The target is the bacterial growth inhibitor PemK.

Target sequence: MTRGAVVVVAAKGACTSKPRPAVVVQADAFNPTHASLTLCPITSDCVDAPLFRVTLPPGERTGLATVSQVMIDKVVSVPRAAIVREVGRCDLLHLEQIDEALRRWLDL

Starting nanobody: QLQLVESGGGLVQAGGSLRLSCTASGSAYQMGWFRQGPGKEREFVAYIQLNSGFTYYADSVKGRFTISRDNAKNTLYLQMNSLKSEDTAVYYCAAVTEPYSTSNVWGKGTRVTVSS

This is the structural model for those sequences.
Amino acid sequence: MTRGAVVVVAAKGACTSKPRPAVVVQADAFNPTHASLTLCPITSDCVDAPLFRVTLPPGERTGLATVSQVMIDKVVSVPRAAIVREVGRCDLLHLEQIDEALRRWLDL
Amino acid sequence: QLQLVESGGGLVQAGGSLRLSCTASGSAYQMGWFRQGPGKEREFVAYIQLNSGFTYYADSVKGRFTISRDNAKNTLYLQMNSLKSEDTAVYYCAAVTEPYSTSNVWGKGTRVTVSS
Repeated sequence: MTRGAVVVVAAKGACTSKPRPAVVVQADAFNPTHASLTLCPITSDCVDAPLFRVTLPPGERTGLATVSQVMIDKVVSVPRAAIVREVGRCDLLHLEQIDEALRRWLDL
Repeated sequence: QLQLVESGGGLVQAGGSLRLSCTASGSAYQMGWFRQGPGKEREFVAYIQLNSGFTYYADSVKGRFTISRDNAKNTLYLQMNSLKSEDTAVYYCAAVTEPYSTSNVWGKGTRVTVSS
């Protein structure tokens, strides 16, 4: 898994929760050996909030069934064991949008 | 089980317009259009989230295509304007019945041919 990968993450919390997609935003240098993985969750509950949401199309490249949004404001680290599988990737344009939104969100 | 039936495909001259329809037999959370050109993979065209009205379009169709829904008729529309030969494809209606679904329900498709 490299930065920009779209992965399915085991649900946190309630026993009825379903796995959720997320995009890997952790630097590749740390990815192979680190015990946790930093992700932005993806939701299909889309809103018009371009400052902290990046919209991704569905399709074979992303592995998403429907239009979804990366939630920049929900960036989180999870145990590597919580990753179920990789389903796709963001293209470079969307990854650049995620990069800009993260810099803005984190005031970097 | 949800069923989707497309209509409105046909032969149209480049620069022309066509409106596709998709009637759903039940409730959907999100609906959209995909297309598959000859020898190509199926690709995303347009999308609408039914509870919010949020829409999203592939770059190749922005400004030319408009997706809309008539809730009373449970019917999705795709208005296609300024058609080009590269828009020639079988157009599929697709739906997702709940949030975070991993798969679509698909219609059987309607053929659109754009002559130059």

Every structure and every effect on binding described here is computed, not measured.

## Mutant 1: S103->I

We begin with S103->I in the nanobody, numbering sequentially along each chain, and the mutant ranks far lower than the starting design, our first reference. The serine only grazes target A65, and with isoleucine the nanobody can no longer be placed reliably on PemK. So faint a contact hardly explains the loss. Perhaps this part of the binder's loop cannot accommodate a larger, branched side chain, and S103 stays.

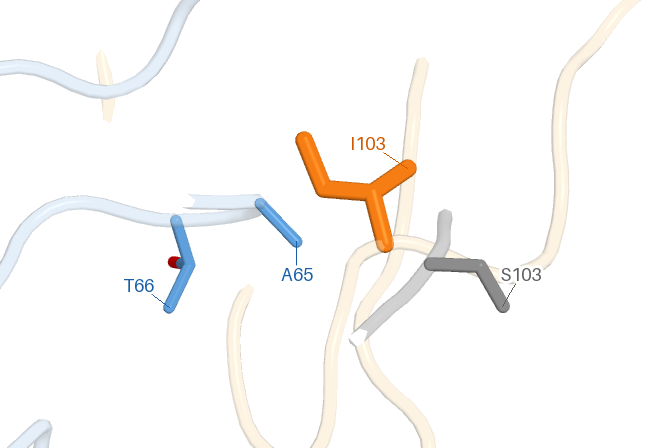
S103->I laid onto the reference pose, with the old side chain in gray, the new one in orange, and target A65 and T66 in blue. Each close-up shows one of several predicted models, with close polar atoms joined by dashes; the discussion ignores those that don't recur across predictions.

## Mutant 2: Y56->F

With Y56->F, predicted affinity is about unchanged. The binder's tyrosine rests against target T55 and V67. Phenylalanine keeps both contacts and adds target P57, while binder F54 reaches target D48. Since the mutation removes only a hydroxyl, we can infer that the ring is the useful part here. The reference keeps its tyrosine.

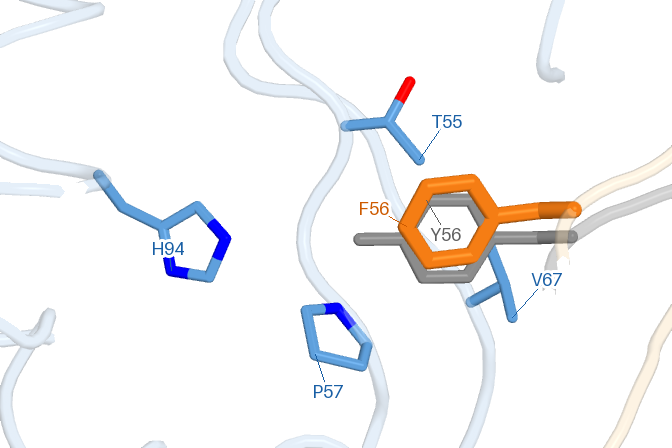
Y56->F beside target T55, P57, V67 and H94.

## Mutant 3: F54->V

Nearby, F54->V is predicted to impair binding severely. In the reference, this binder ring lies against C46 in a target loop, but the valine mutant gives no trustworthy model of the complex. Valine is also hydrophobic, so that property alone seems insufficient; it may be too short to cover the same surface. We stay with F54.

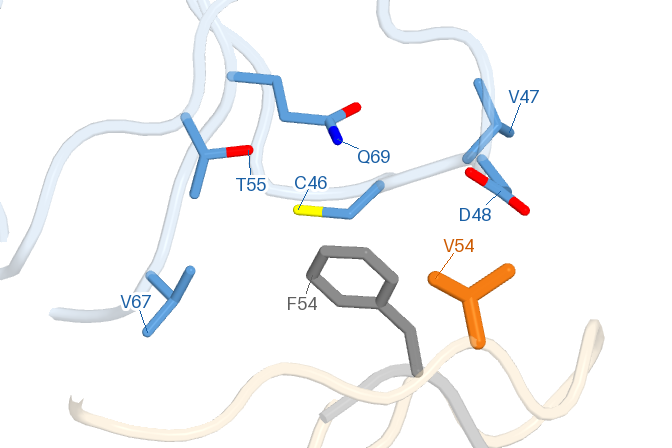
F54->V with target C46, V47, D48, T55, V67 and Q69.

## Mutant 4: Q49->Y

Now take Q49->Y, which is expected to be a weaker binder than the reference. The glutamine hydrogen-bonds to the backbone of target C46. With tyrosine the binding arrangement is uncertain, so we have no new contacts to read. One plausible explanation is that a large, rigid ring fits poorly so close to the target's main chain. The mutation is set aside.

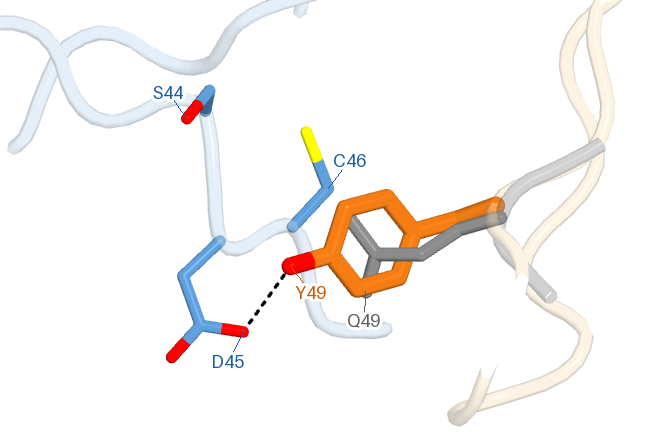
Q49->Y next to target S44, D45 and C46.

## Mutant 5: Y100->W

The Y100->W mutant ranks about level with the reference. Binder Y100 leans on target R20 and T43, hydrogen-bonds to T43, and uses its backbone to bond to target S44. Tryptophan exchanges these contacts for packing against target P21.

Elsewhere, binder Y47 meets target C46, binder S52 bonds to that cysteine's backbone, and binder F54 touches target D48. The gains and losses appear to cancel, and tyrosine remains.

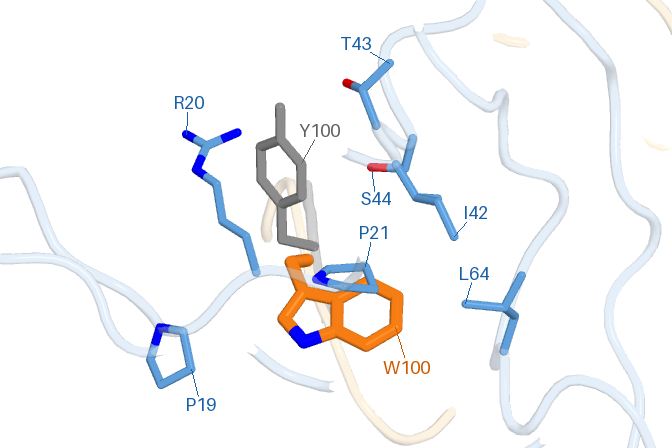
Y100->W among target P19, R20, P21, I42, T43, S44 and L64.

## Mutant 6: Y100->R

At the same position, Y100->R makes predicted affinity fall sharply. Where tyrosine engages target R20, T43 and S44, the arginine mutant finds no dependable placement. It gives up an aromatic ring and would bring a positive charge close to target R20 and K18. Repulsion is a reasonable guess, although we cannot separate it from lost packing. The reference is unchanged.

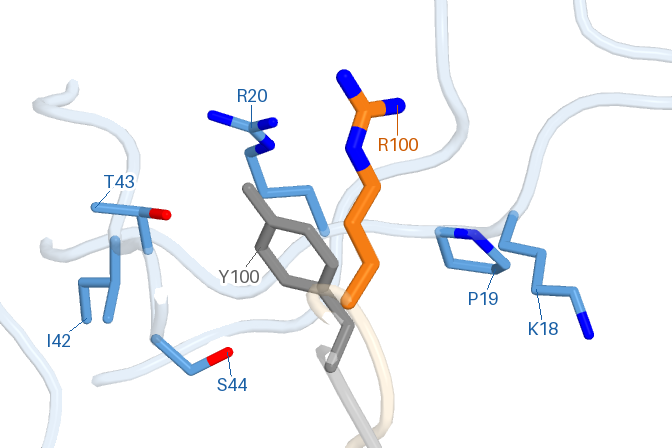
Y100->R with target K18, P19, R20, I42, T43 and S44.

## Mutant 7: Y100->F

With Y100->F, the nanobody is predicted to bind about as tightly as before. Like tryptophan, phenylalanine settles against target P21 in place of tyrosine's contacts with target R20, T43 and S44, and binder F54 again picks up target D48. The aromatic residues all perform alike, which suggests that a ring matters more here than tyrosine's hydrogen bonds. We continue with Y100.

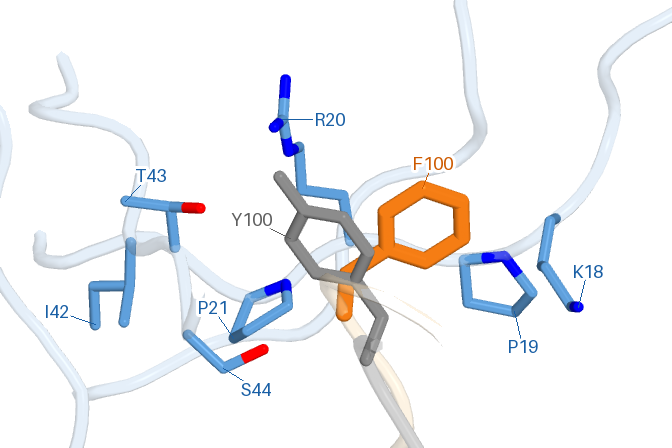
Y100->F near target K18 to P21 and I42 to S44.

## Mutant 8: T102->L

T102->L is predicted to improve binding, and it becomes the reference. The binder's threonine just brushes target A65. Leucine also touches only lightly, but over a wider patch made of target V8, G63, A65 and R85, and binder Q30 gains packing against target S44. The longer nonpolar side chain may cover this patch better, though such slight contacts are only a partial explanation.

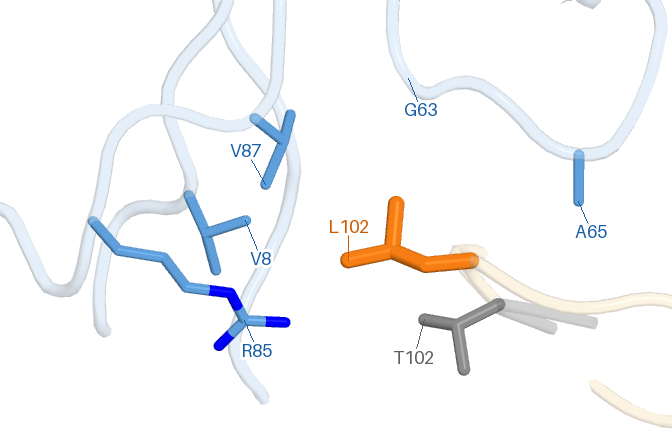
T102->L facing target V8, G63, A65, R85 and V87.

## Mutant 9: E98->Y

When we add E98->Y, predicted affinity rises. That may surprise you, because the binder's glutamate forms a salt bridge with target K18, whereas tyrosine simply lies against the lysine. But an exposed salt bridge often contributes little, since water solvates both charges well, and a ring can make use of lysine's long hydrocarbon stem.

Binder Y29 and Q49 also gain packing against target D45, and binder P99 forms a main-chain hydrogen bond with the backbone of target S44. The benefit may therefore extend beyond the ring itself. We carry Y98 forward with L102.

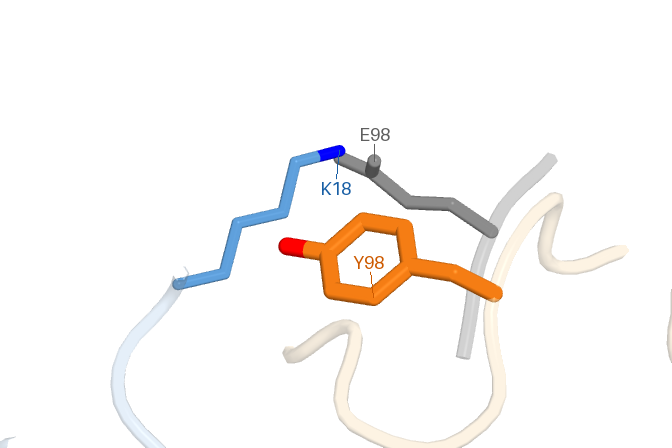
E98->Y alongside target K18.

## Mutant 10: Y100->D

Against this updated reference, Y100->D ranks lower. Here the tyrosine hydrogen-bonds to target R20 and sits against target R20, P21 and T43. Aspartate loses those contacts and instead hydrogen-bonds with target S44.

Its neighbors shift too. Binder Q30 gains contact with target T66, and binder Q49 bonds to the backbone of target C46, while binder Y47 and S52 lose their hold on the target's S44 to C46 stretch. The new polar contacts apparently cannot make up for the ring, so Y100 stays.

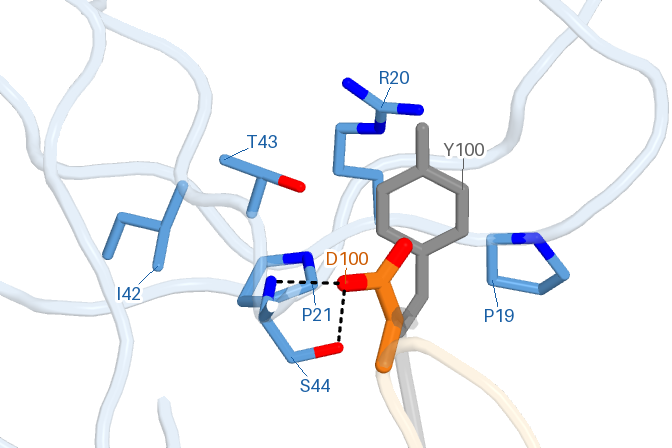
Y100->D amid target P19, R20, P21, I42, T43 and S44.

## Mutant 11: Q49->N

The Q49->N mutant is expected to be a stronger binder. In the current reference, glutamine touches target D45 and hydrogen-bonds to it. Asparagine keeps a bond to D45 and adds one to the backbone of target C46, although binder Q30 loses its bond to the backbone of target S44. The same amide on a shorter stem seems to fit this loop better, consistent with the poor showing of bulky tyrosine. N49 joins the reference.

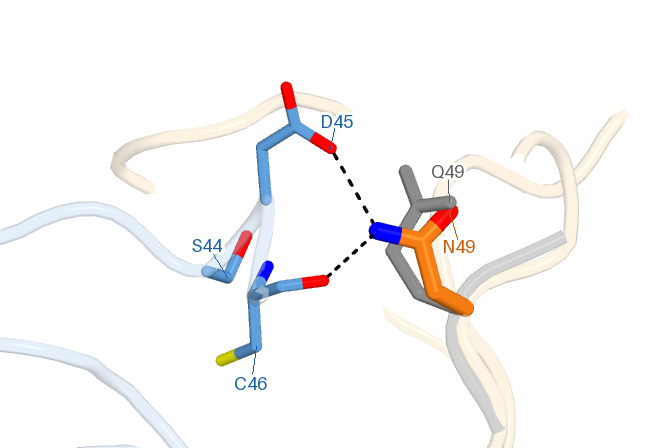
Q49->N beside target S44, D45 and C46.

## Mutant 12: N49->P

From there, N49->P is predicted to bind more tightly still. Proline gives up asparagine's hydrogen bonds to target D45 and C46, and makes only glancing contact with C46. The gains lie around it: binder Q30 bonds to target D45 and the backbone of target S44, and binder P99 rests against target D45.

Taken together, the mutants at position 49 suggest that compactness counts for more than direct bonding, perhaps because it lets neighbors approach the target loop. Proline's rigidity may also help. The reference now carries P49, Y98 and L102.

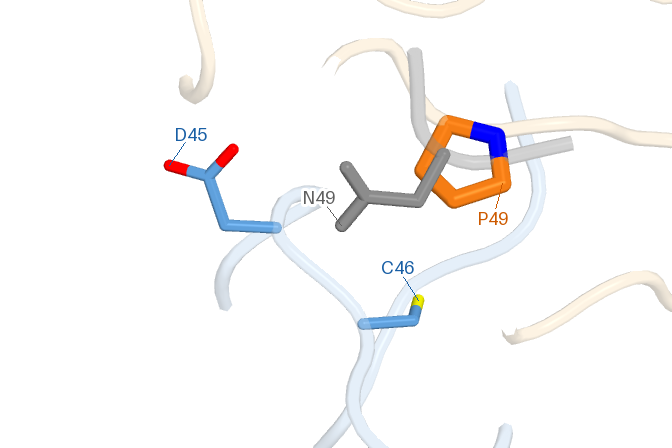
N49->P with target D45 and C46.

## Mutant 13: S103->Y

With S103->Y, predicted affinity falls steeply. The serine still only skims target A65, and the tyrosine mutant yields no convincing bound arrangement. Both a branched aliphatic residue and an aromatic one have now fared badly here. The contacts do not tell us why, but the binder's loop may need a small residue to hold its shape. We retain serine.

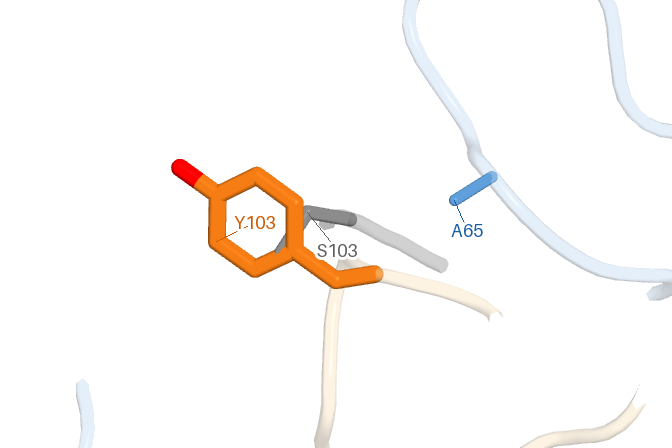
S103->Y near target A65.

## Mutant 14: Y47->V

Y47->V is expected to be a much weaker binder. The tyrosine spans target C46 and V67 and hydrogen-bonds to the backbone of target S44; valine reaches only V67. Binder Q30 gains bonds to target T66 and the backbone of V67, but loses its packing against target S44 and its bond to D45. Binder P99 also leaves target D45.

The long aromatic side chain seems to bridge two target loops and help keep its neighbors in position. Y47 is kept.

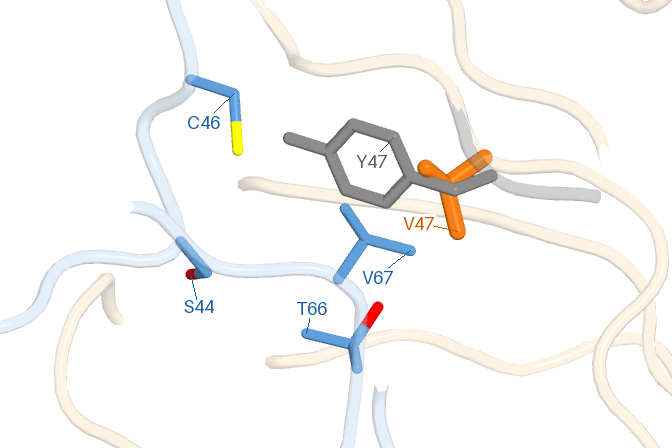
Y47->V with target S44, C46, T66 and V67.

## Mutant 15: S101->R

The S101->R mutant is predicted to bind more weakly. Serine and arginine alike make only marginal contact with target A65, so the extra length adds no evident grip. Meanwhile, binder Y29 loses both its hydrogen bond and its packing with target D45. The cost may be indirect, although the contacts do not show how it would arise. Serine stays in the reference.

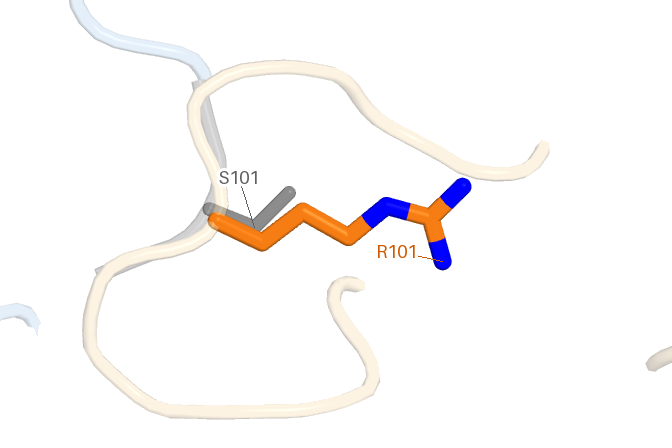
S101->R, with no target residue close enough to be drawn.

## Mutant 16: F54->L

F54->L ranks lower than the reference and is not kept. Leucine touches the same target residues as phenylalanine: C46, V47 and D48. Binder Y56 gains a hydrogen bond to target Q69, while binder S52 loses its bond to the backbone of target C46. Touching the same residues need not mean fitting them equally well. Together with the valine result, this suggests that a broad, flat ring suits the loop better than a branched chain.

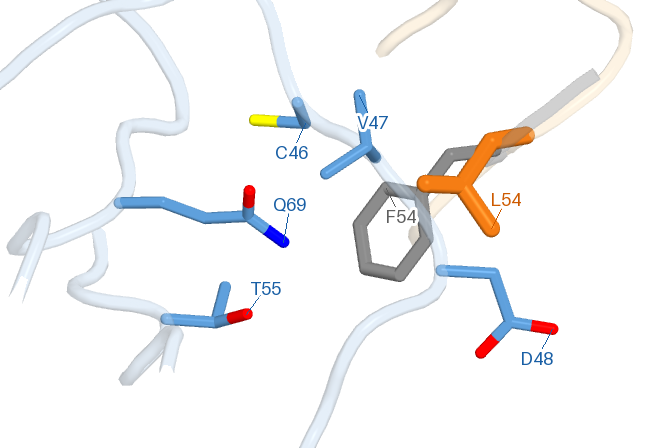
F54->L beside target C46, V47, D48, T55 and Q69.

## What PemK wants from a binder

The best design of the series carries Q49->P/E98->Y/T102->L. It ranks far higher than the start, and its interface is predicted with confidence.

Final nanobody: QLQLVESGGGLVQAGGSLRLSCTASGSAYQMGWFRQGPGKEREFVAYIPLNSGFTYYADSVKGRFTISRDNAKNTLYLQMNSLKSEDTAVYYCAAVTYPYSLSNVWGKGTRVTVSS

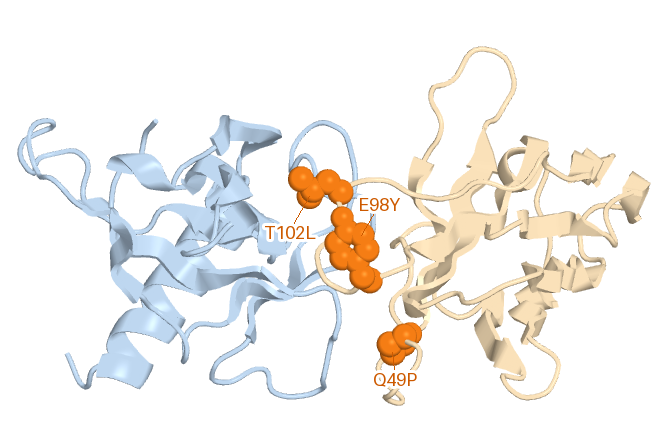
The whole final complex, with PemK in pale blue, the nanobody in pale orange, and the side chains that differ from the start as orange spheres.

The modelled interface centers on the target loop from S44 to D48. Binder Y29, Q30, Y47, S52 and P99 hydrogen-bond to it, often to its backbone, and F54 lies across it. Alongside, binder F34, F44, Y56 and V96 cover the patch formed by target T55, P58, T66 and V67, while binder N104 holds target A65.

On the binder, the predictions favor tyrosine at 47 to bridge the target loops, phenylalanine at 54, and tyrosine over glutamate at 98, against target K18. Position 100 does best with an aromatic ring near target R20 and P21, with Y, F and W ranking alike, and 56 accepts either Y or F. They also favor compact proline at 49 and nonpolar leucine at 102, which in the final model rests against target P21 and L64.

They disfavor bulk at binder positions 49 and 103, a charge of either sign at 100, arginine at 101, and smaller aliphatic replacements for the rings at 47 and 54. Overall, the predictions favor rings where there is surface to cover and small residues where room seems limited, even at the price of a salt bridge or a hydrogen bond.